# Side-chain recognition between a nanobody and a DUF3562 protein

The starting design is a nanobody modelled against a DUF3562 domain-containing protein from Microbacteriaceae. All structures and binding outcomes described here are computational estimates, and none has been measured.

Target sequence: MDSKQEKNAVDDVVRRLEVRYADLPTGRVKSVVTECHGSLSDKPIRDFIPVLVEHAARSQLRAERDAAPFEAPHAA

Starting nanobody: EVQLVESGGGTVQPGGSLRLSCEVSGTSIRILFMGWDRQAPGKQRELVATILSNGGLLYADSVKGRFAISRDKDKNTVYLEMNNLKPEDTAVYYCDVAFIYRGSYRTFYSWGQGTQVTVSS

Modelled complex:
């Protein structure tokens, strides 16, 4: 997979996750995907980068949702 | 700091089997994926197998049906069971990991020093 194909595939990850996490602030999904993609820049084999980036980004976004409960906060 | 320790390499005859292990040590980390790459002398490094934290598996076409990746859920340890080994499987095998430190939002990626696998006829 060349770098243009990789970028296009990662852009598709952003689009899919924006639909799944439409309740997050505009740009948050893209920011998370971009950070995950950059963090894997040292991985020598790039063939599965879009799959790995999507997995890492979904894990991060899920963790952010788990930190924001639906119920009103209790006294600290 | 994270450390990766590969083991289980060695020399076997064609048709033989080996089990590689890689222990990832570090305080307060959450594993995103673990896996194995390999590099033979004079050849490009290639992906062998990856296991995702959700249980998803990725394999190179050249090893499907012969190699099996697994993870010990109680440890940050990944295994590669290699069966029906062939001379073309001769390479240095590198363990790799992507993870998050507790309290951090940033993903980190590391790989080990490698373990030699030699399949001699």
């Amino acid at each position: 997979m060349d770098s243009k194909q990789e970028k296009n595939a990662v852009d598709d990850v952003v689009r899919r996750l924006e639909v799944r996490y439409a309740d997050l602030p505009t740009g948050r999904v893209k920011s998370v995907v971009t950070e995950c993609h950059g963090s894997l820049s040292d991985k020598p084999i790039r063939d599965f980068i879009p799959v790995l980036v999507e997995h890492a980004a979904r894990s991060q976004l899920r963790a952010e949702r788990d930190a924001a409960p639906f119920e009103a906060p209790h006294a600290a | 700091e994270v450390q990766l320790v590969e083991s289980g390499g060695g020399t076997v005859q064609p048709g033989g089997s080996l089990r590689l292990s890689c222990e990832v040590s570090g305080t307060s980390i959450r594993i995103l994926f673990m896996g194995w790459d390999r590099q033979a002398p004079g050849k490009q490094r290639e992906l062998v197998a990856t296991i995702l934290s959700n249980g998803g598996l990725l394999y190179a076409d050249s090893v499907k049906g012969r190699f099996a990746i697994s993870r010990d859920k109680d440890k940050n340890t990944v295994y590669l069971e290699m069966n029906n080994l062939k001379p073309e499987d001769t390479a240095v095998y590198y363990c790799d990991v992507a993870f998050i430190y507790r309290g951090s939002y940033r993903t980190f990626y590391s790989w080990g020093q490698g373990t030699q696998v030699t399949v001699s006829s």

Residues are numbered sequentially along each chain, without an antibody numbering scheme.

The nanobody lies across a helical surface and an adjoining loop. In CDR1, its F33 rests against target L40 and L52, while its L32, together with CDR2 residues 52 to 54, gathers around target H55. CDR3 runs past target E35, S39 and Q60. Binder R45, L47 and L58 cover the target's loop residues P44, I45 and F48, and binder D37 and D96 form salt bridges with target K43.

Each design below mutates the baseline, meaning the best nanobody so far, and is compared with it.

## 1. Y105S

Binding is evaluated for Y105S in CDR3, which is predicted neither to help nor to hurt. The tyrosine lies against target E35 and makes a backbone hydrogen bond to target Q60, whereas serine only grazes target Q60 and E64. The aromatic ring therefore appears dispensable here. The baseline keeps Y105.

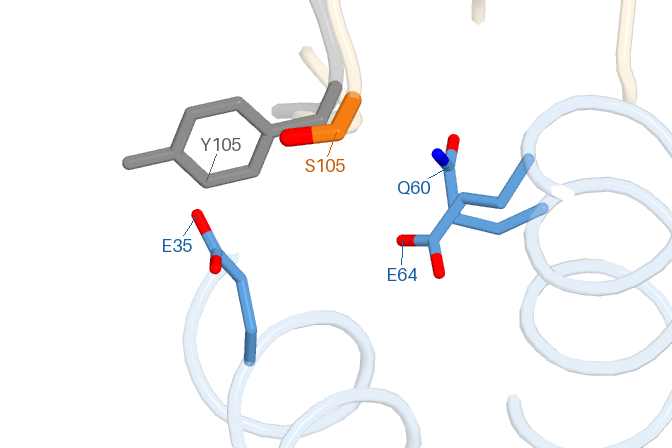
Y105S beside target E35, Q60 and E64, with the old side chain in gray, the new one in orange and target residues in blue. Throughout, dashed lines are the polar contacts of just the one model drawn; only those that persist from model to model count as bonds in the text.

## 2. T50L

T50L in CDR2 is expected to raise affinity for the target. Threonine scarcely reaches target L52, but leucine settles against it, and binder R30 also gains a hydrogen bond to target S59. A longer, wholly nonpolar side chain probably fills out this hydrophobic patch better. L50 enters the baseline.

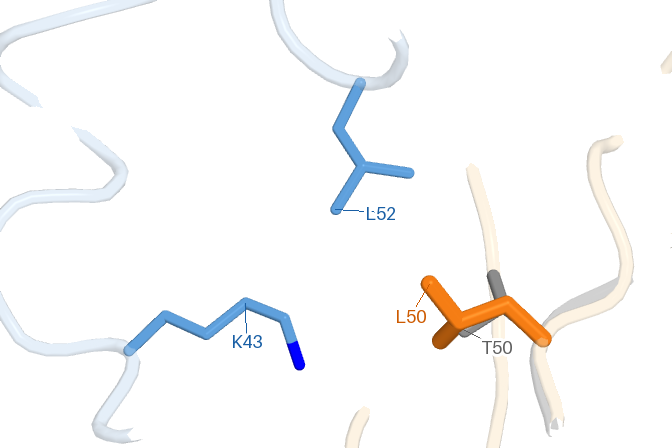
T50L with target K43 and L52.

## 3. I100R

The predicted outcome of I100R, in CDR3, is a gain in binding. Isoleucine only brushes target Q60, while arginine hydrogen-bonds to the backbone of target A56. Its length and polar tip plausibly give it access to a carbonyl that isoleucine cannot use.

Elsewhere, binder F33 gains contact with target K43, while the R30 bond to target S59 and the backbone bond from binder S53 to target H55 lapse. R100 is carried forward.

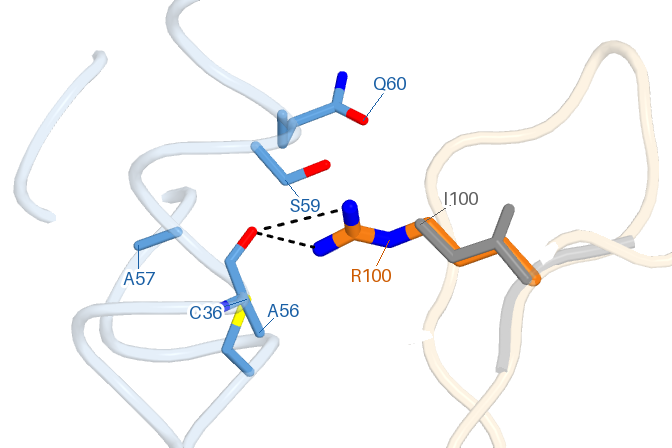
I100R with target C36, A56, A57, S59 and Q60.

## 4. R106E

Modelled in complex with the target, the CDR3 variant R106E is seemingly a much weaker binder. Arginine makes only glancing contact with target E35, and glutamate has no persistent partner. So faint a contact hardly explains the loss, but reversing a charge near E35 could turn attraction into repulsion. The baseline keeps R106.

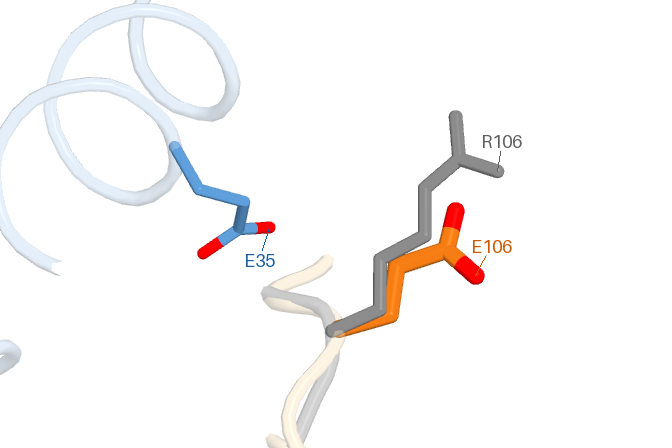
R106E with target E35.

## 5. D96N

Under D96N, at the base of CDR3, predicted binding is worse. Aspartate forms a salt bridge with target K43, whereas asparagine holds no lasting contact. Binder F33 also loses its contact with K43, binder R45 leaves target P44, and binder T107 loses a backbone hydrogen bond to target E35.

Because the two side chains are similar in size, the missing charge is the likely cause. D96 stays.

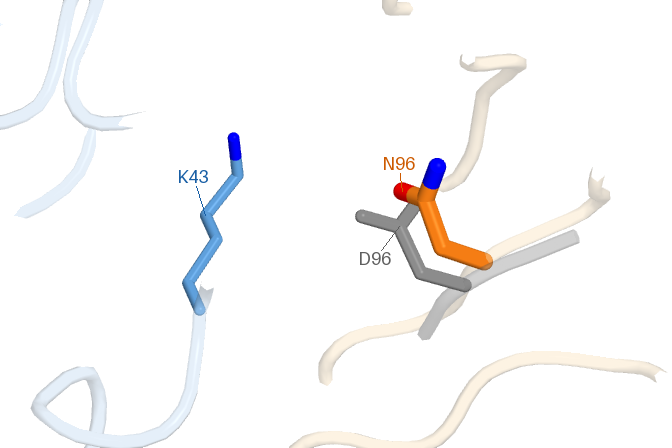
D96N with target K43.

## 6. L58I

Binding is evaluated for L58I in CDR2, which is predicted to help. Both isomers lie against target F48, so the contacts do not explain the gain. Branching closer to the backbone may give a better fit to the ring. I58 joins the baseline.

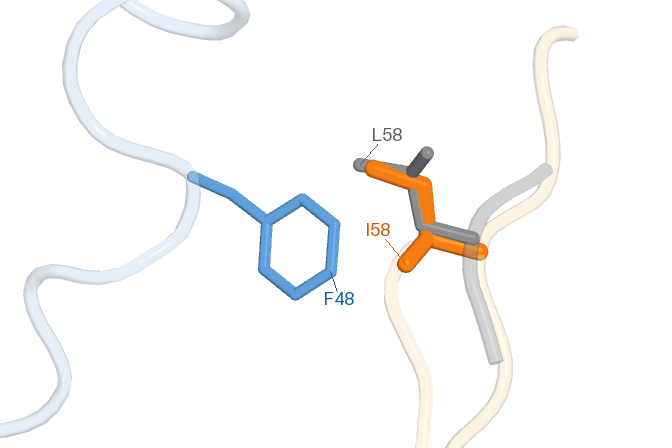
L58I with target F48.

## 7. F33Y

F33Y in CDR1 is expected to lower affinity sharply. Phenylalanine nestles among target L40, K43 and L52, but the tyrosine variant cannot be placed reliably on the target, so its contacts are unknown. The added hydroxyl may be hard to accommodate in this largely nonpolar space. F33 is retained.

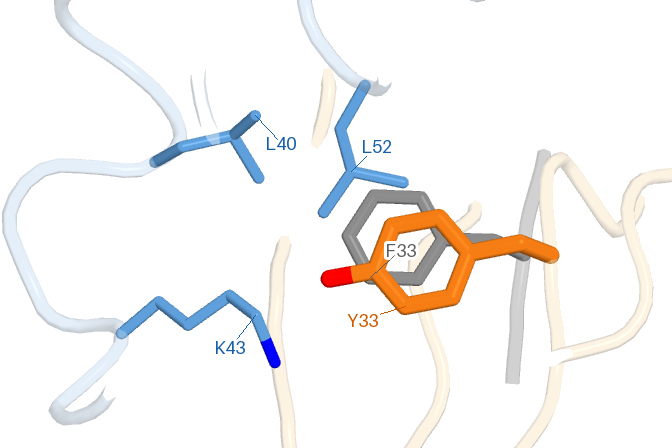
F33Y with target L40, K43 and L52.

## 8. N54D and Y105S

The computed outcome of combining N54D in CDR2 with Y105S in CDR3 is a gain in binding. Position 54 touches target H55 before and after, and position 105 likewise stays against target Q60. Framework residue W111 picks up a contact with target D42.

Aspartate might complement the histidine, particularly if the latter is protonated. Y105S alone made little difference on an earlier baseline, but N54D is never tested alone, so neither can be credited with certainty. Both mutations are carried forward.

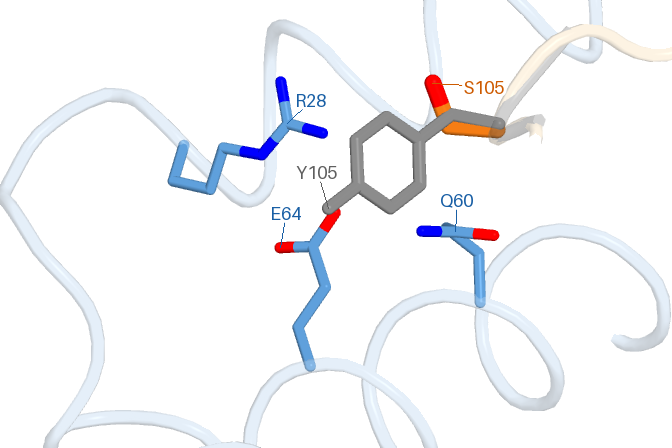
The Y105S mutation of this pair, with target R28, Q60 and E64.

## 9. T107K

In the modelled complex, the CDR3 variant T107K appears to be a weaker binder. Threonine rests against target S39, makes backbone hydrogen bonds to target E35 and S39, and bonds to E35 through its side chain too. Lysine keeps the backbone bond to E35, adds a salt bridge there, reaches target C36 and A56, and hydrogen-bonds to target Q60. Binder W111 also meets target P44.

However, the S39 contacts vanish, binder L32 and R100 lose their hold on target A56, and binder S53 loses its backbone bond to target H55, present again in this baseline. The long side chain seems to win its contacts at its neighbours' expense. T107 stays.

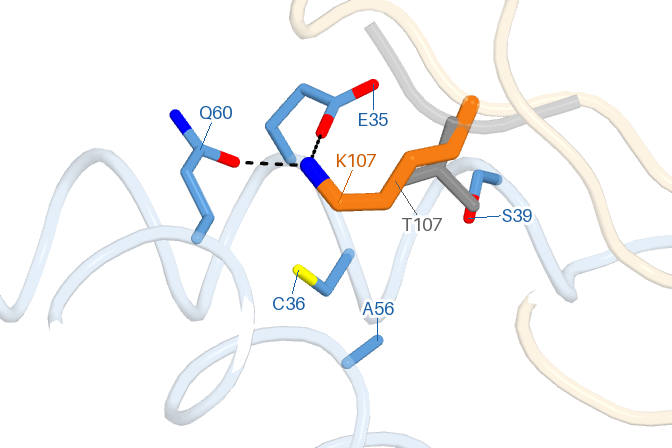
T107K with target E35, C36, S39, A56 and Q60.

## 10. F33Y on the updated baseline

Under F33Y, now alongside D54 and S105, predicted binding is again far worse. This time the model shows tyrosine against target L40 and L52, but without phenylalanine's contact to target K43. Binder T107 also loses its backbone bond to target S39. This supports the inference that the site has little tolerance for an extra polar group. The baseline keeps F33.

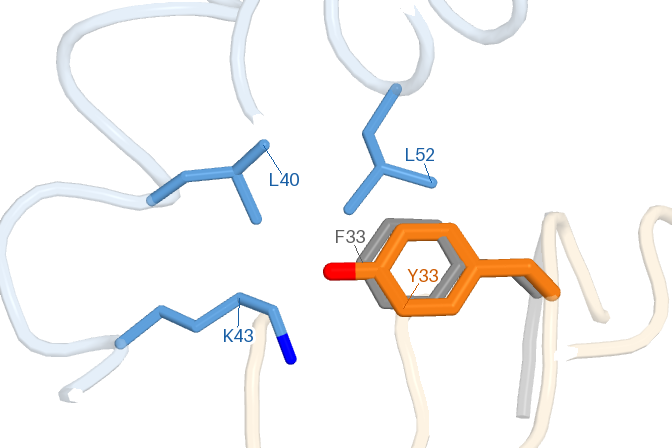
F33Y on the updated baseline, with target L40, K43 and L52.

## 11. A98E

Binding is evaluated for A98E in CDR3, which is predicted to hurt it severely. Alanine sits just within reach of target L40, and the glutamate variant yields no dependable arrangement of the complex. A larger, charged group beside that leucine would plausibly be both crowded and poorly hydrated. A98 is retained.

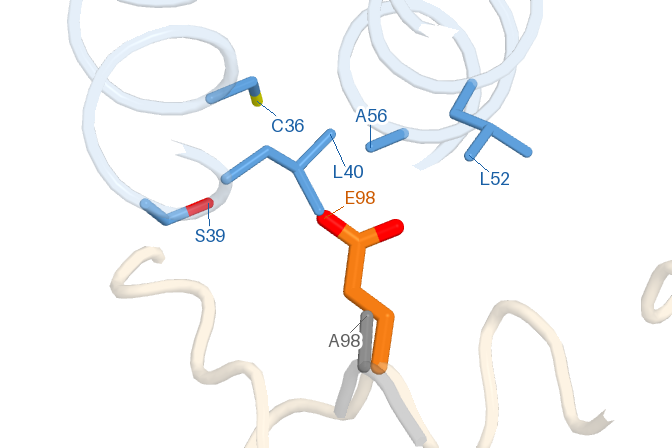
A98E with target C36, S39, L40, L52 and A56.

## 12. F33M

F33M in CDR1 is expected to lower affinity greatly. Methionine keeps the contact with target L52 but gives up target L40 and K43. Nonpolar character alone is apparently insufficient. Taken with the tyrosine results, this suggests that the site needs phenylalanine's broad, unsubstituted ring, which the baseline keeps.

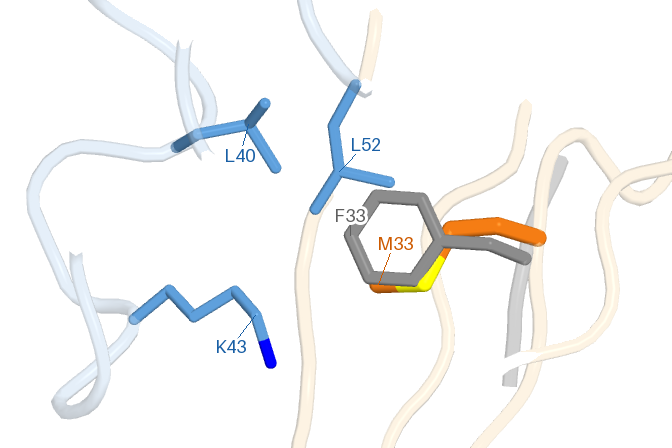
F33M with target L40, K43 and L52.

## 13. T107D

The predicted outcome of T107D, in CDR3, is a large loss of binding. Threonine's hydrogen bonds to target E35 and S39 disappear, and aspartate merely skims target C36, S39 and A56. Binder Y109 gains contact with target P44, while binder S105 leaves target Q60.

Repulsion from E35 may contribute, but lysine also fares poorly here, so the broader preference seems to be for a compact, neutral hydrogen-bonding residue. T107 stays.

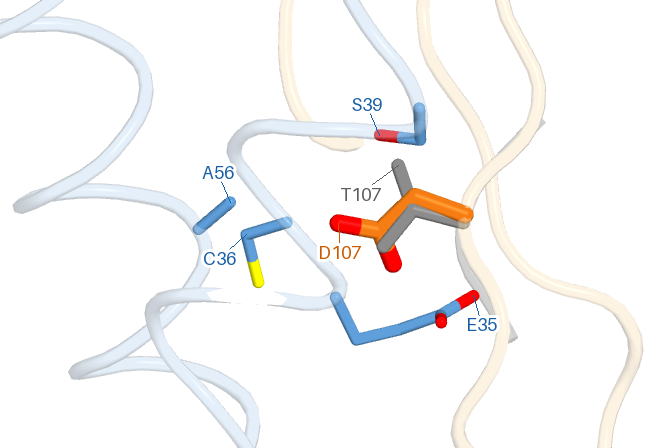
T107D with target E35, C36, S39 and A56.

## 14. L32H

As modelled, the CDR1 variant L32H is seemingly a far weaker binder. Histidine preserves both the backbone hydrogen bond to target H55 and the contact with target A56, and binder R100 even gains a hydrogen bond to target Q60. These contacts do not account for the loss, although burying a polar ring against alanine may be costly. L32 is retained.

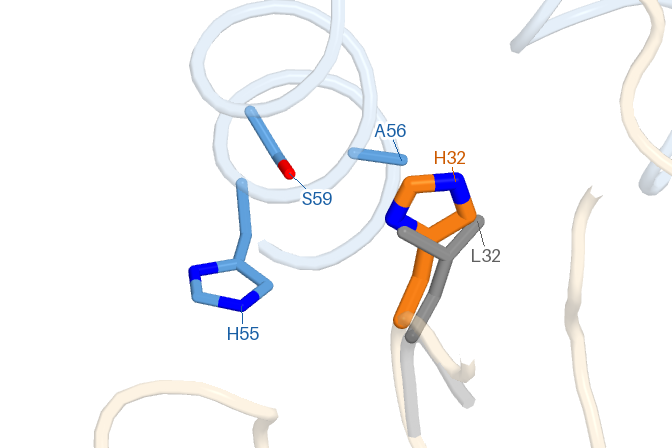
L32H with target H55, A56 and S59.

## 15. R100I and R106L

Under R100I and R106L together, both in CDR3, predicted binding is much worse. R100 bonds to the backbone of target A56 and lies along target Q60, whereas isoleucine only brushes Q60. L106 makes closer contact with target E35 than arginine does, and binder W111 reaches target P44. Meanwhile binder F33 loses target K43, S105 loses target Q60, and T107 loses its side-chain bond to E35.

Design 3 suggests that reverting position 100 explains part of the loss. Removing the positive charge at 106 may add to it, consistent with design 4, but R106L is not isolated. Both arginines stay.

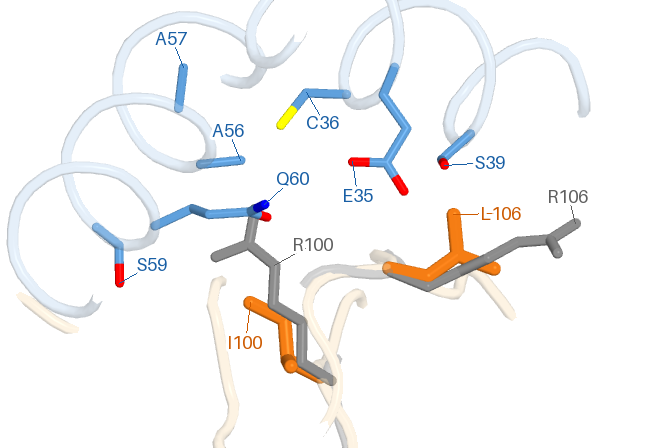
R100I and R106L with target E35, C36, S39, A56, A57, S59 and Q60.

## 16. R30H

Binding is evaluated for R30H in CDR1, which is predicted to make no real difference. In this baseline arginine only grazes target S59, and histidine finds no regular partner. The position probably lies at the margin of the interface. The baseline keeps R30.

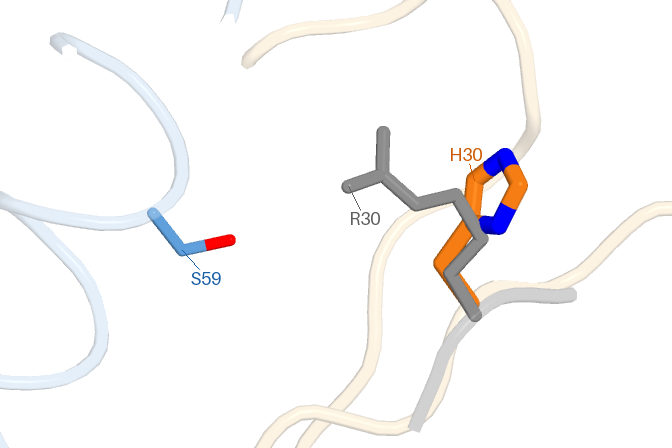
R30H with target S59.

## The final design

Design 8 is the best overall, carrying T50L, N54D, L58I, I100R and Y105S. It is predicted to bind far better than the starting nanobody, and its interface is modelled with confidence.

Final nanobody: EVQLVESGGGTVQPGGSLRLSCEVSGTSIRILFMGWDRQAPGKQRELVALILSDGGLIYADSVKGRFAISRDKDKNTVYLEMNNLKPEDTAVYYCDVAFRYRGSSRTFYSWGQGTQVTVSS

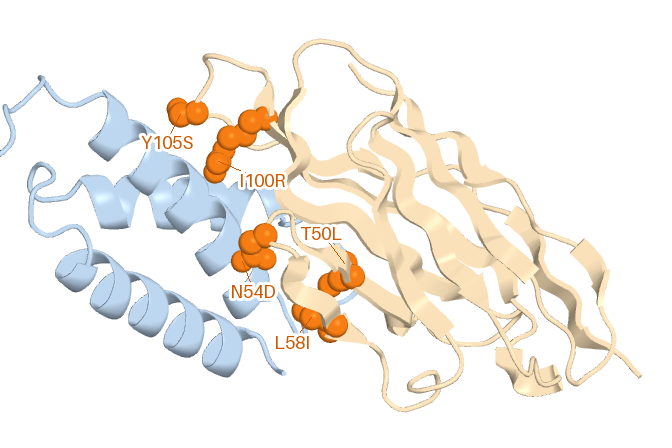
The whole final complex, with the target in pale blue, the binder in pale orange and side chains that differ from the start as orange spheres.

## What this target wants from a binder

The predictions favor a closely fitted nonpolar centre: binder F33 against target L40, K43 and L52, leucine at 50 beside target L52, leucine at 32 against target A56, and isoleucine at 58 on target F48. Nearby, a small residue such as alanine appears to suit position 98.

Around that centre, they favor aspartate at 96 to pair with target K43, arginine at 100 to reach the A56 backbone, threonine at 107 to bond with target E35 and S39, and arginine at 106 near E35. Binder positions 30 and 105 seem more permissive, and D54 beside target H55 is supported only in combination with S105.

The models argue against polar or charged replacements at 32, 33 and 98, a flexible chain in place of the F33 ring, neutralizing D96, an acid at 106, and either charge at 107. New contacts appear worthwhile only when the surrounding fit survives them.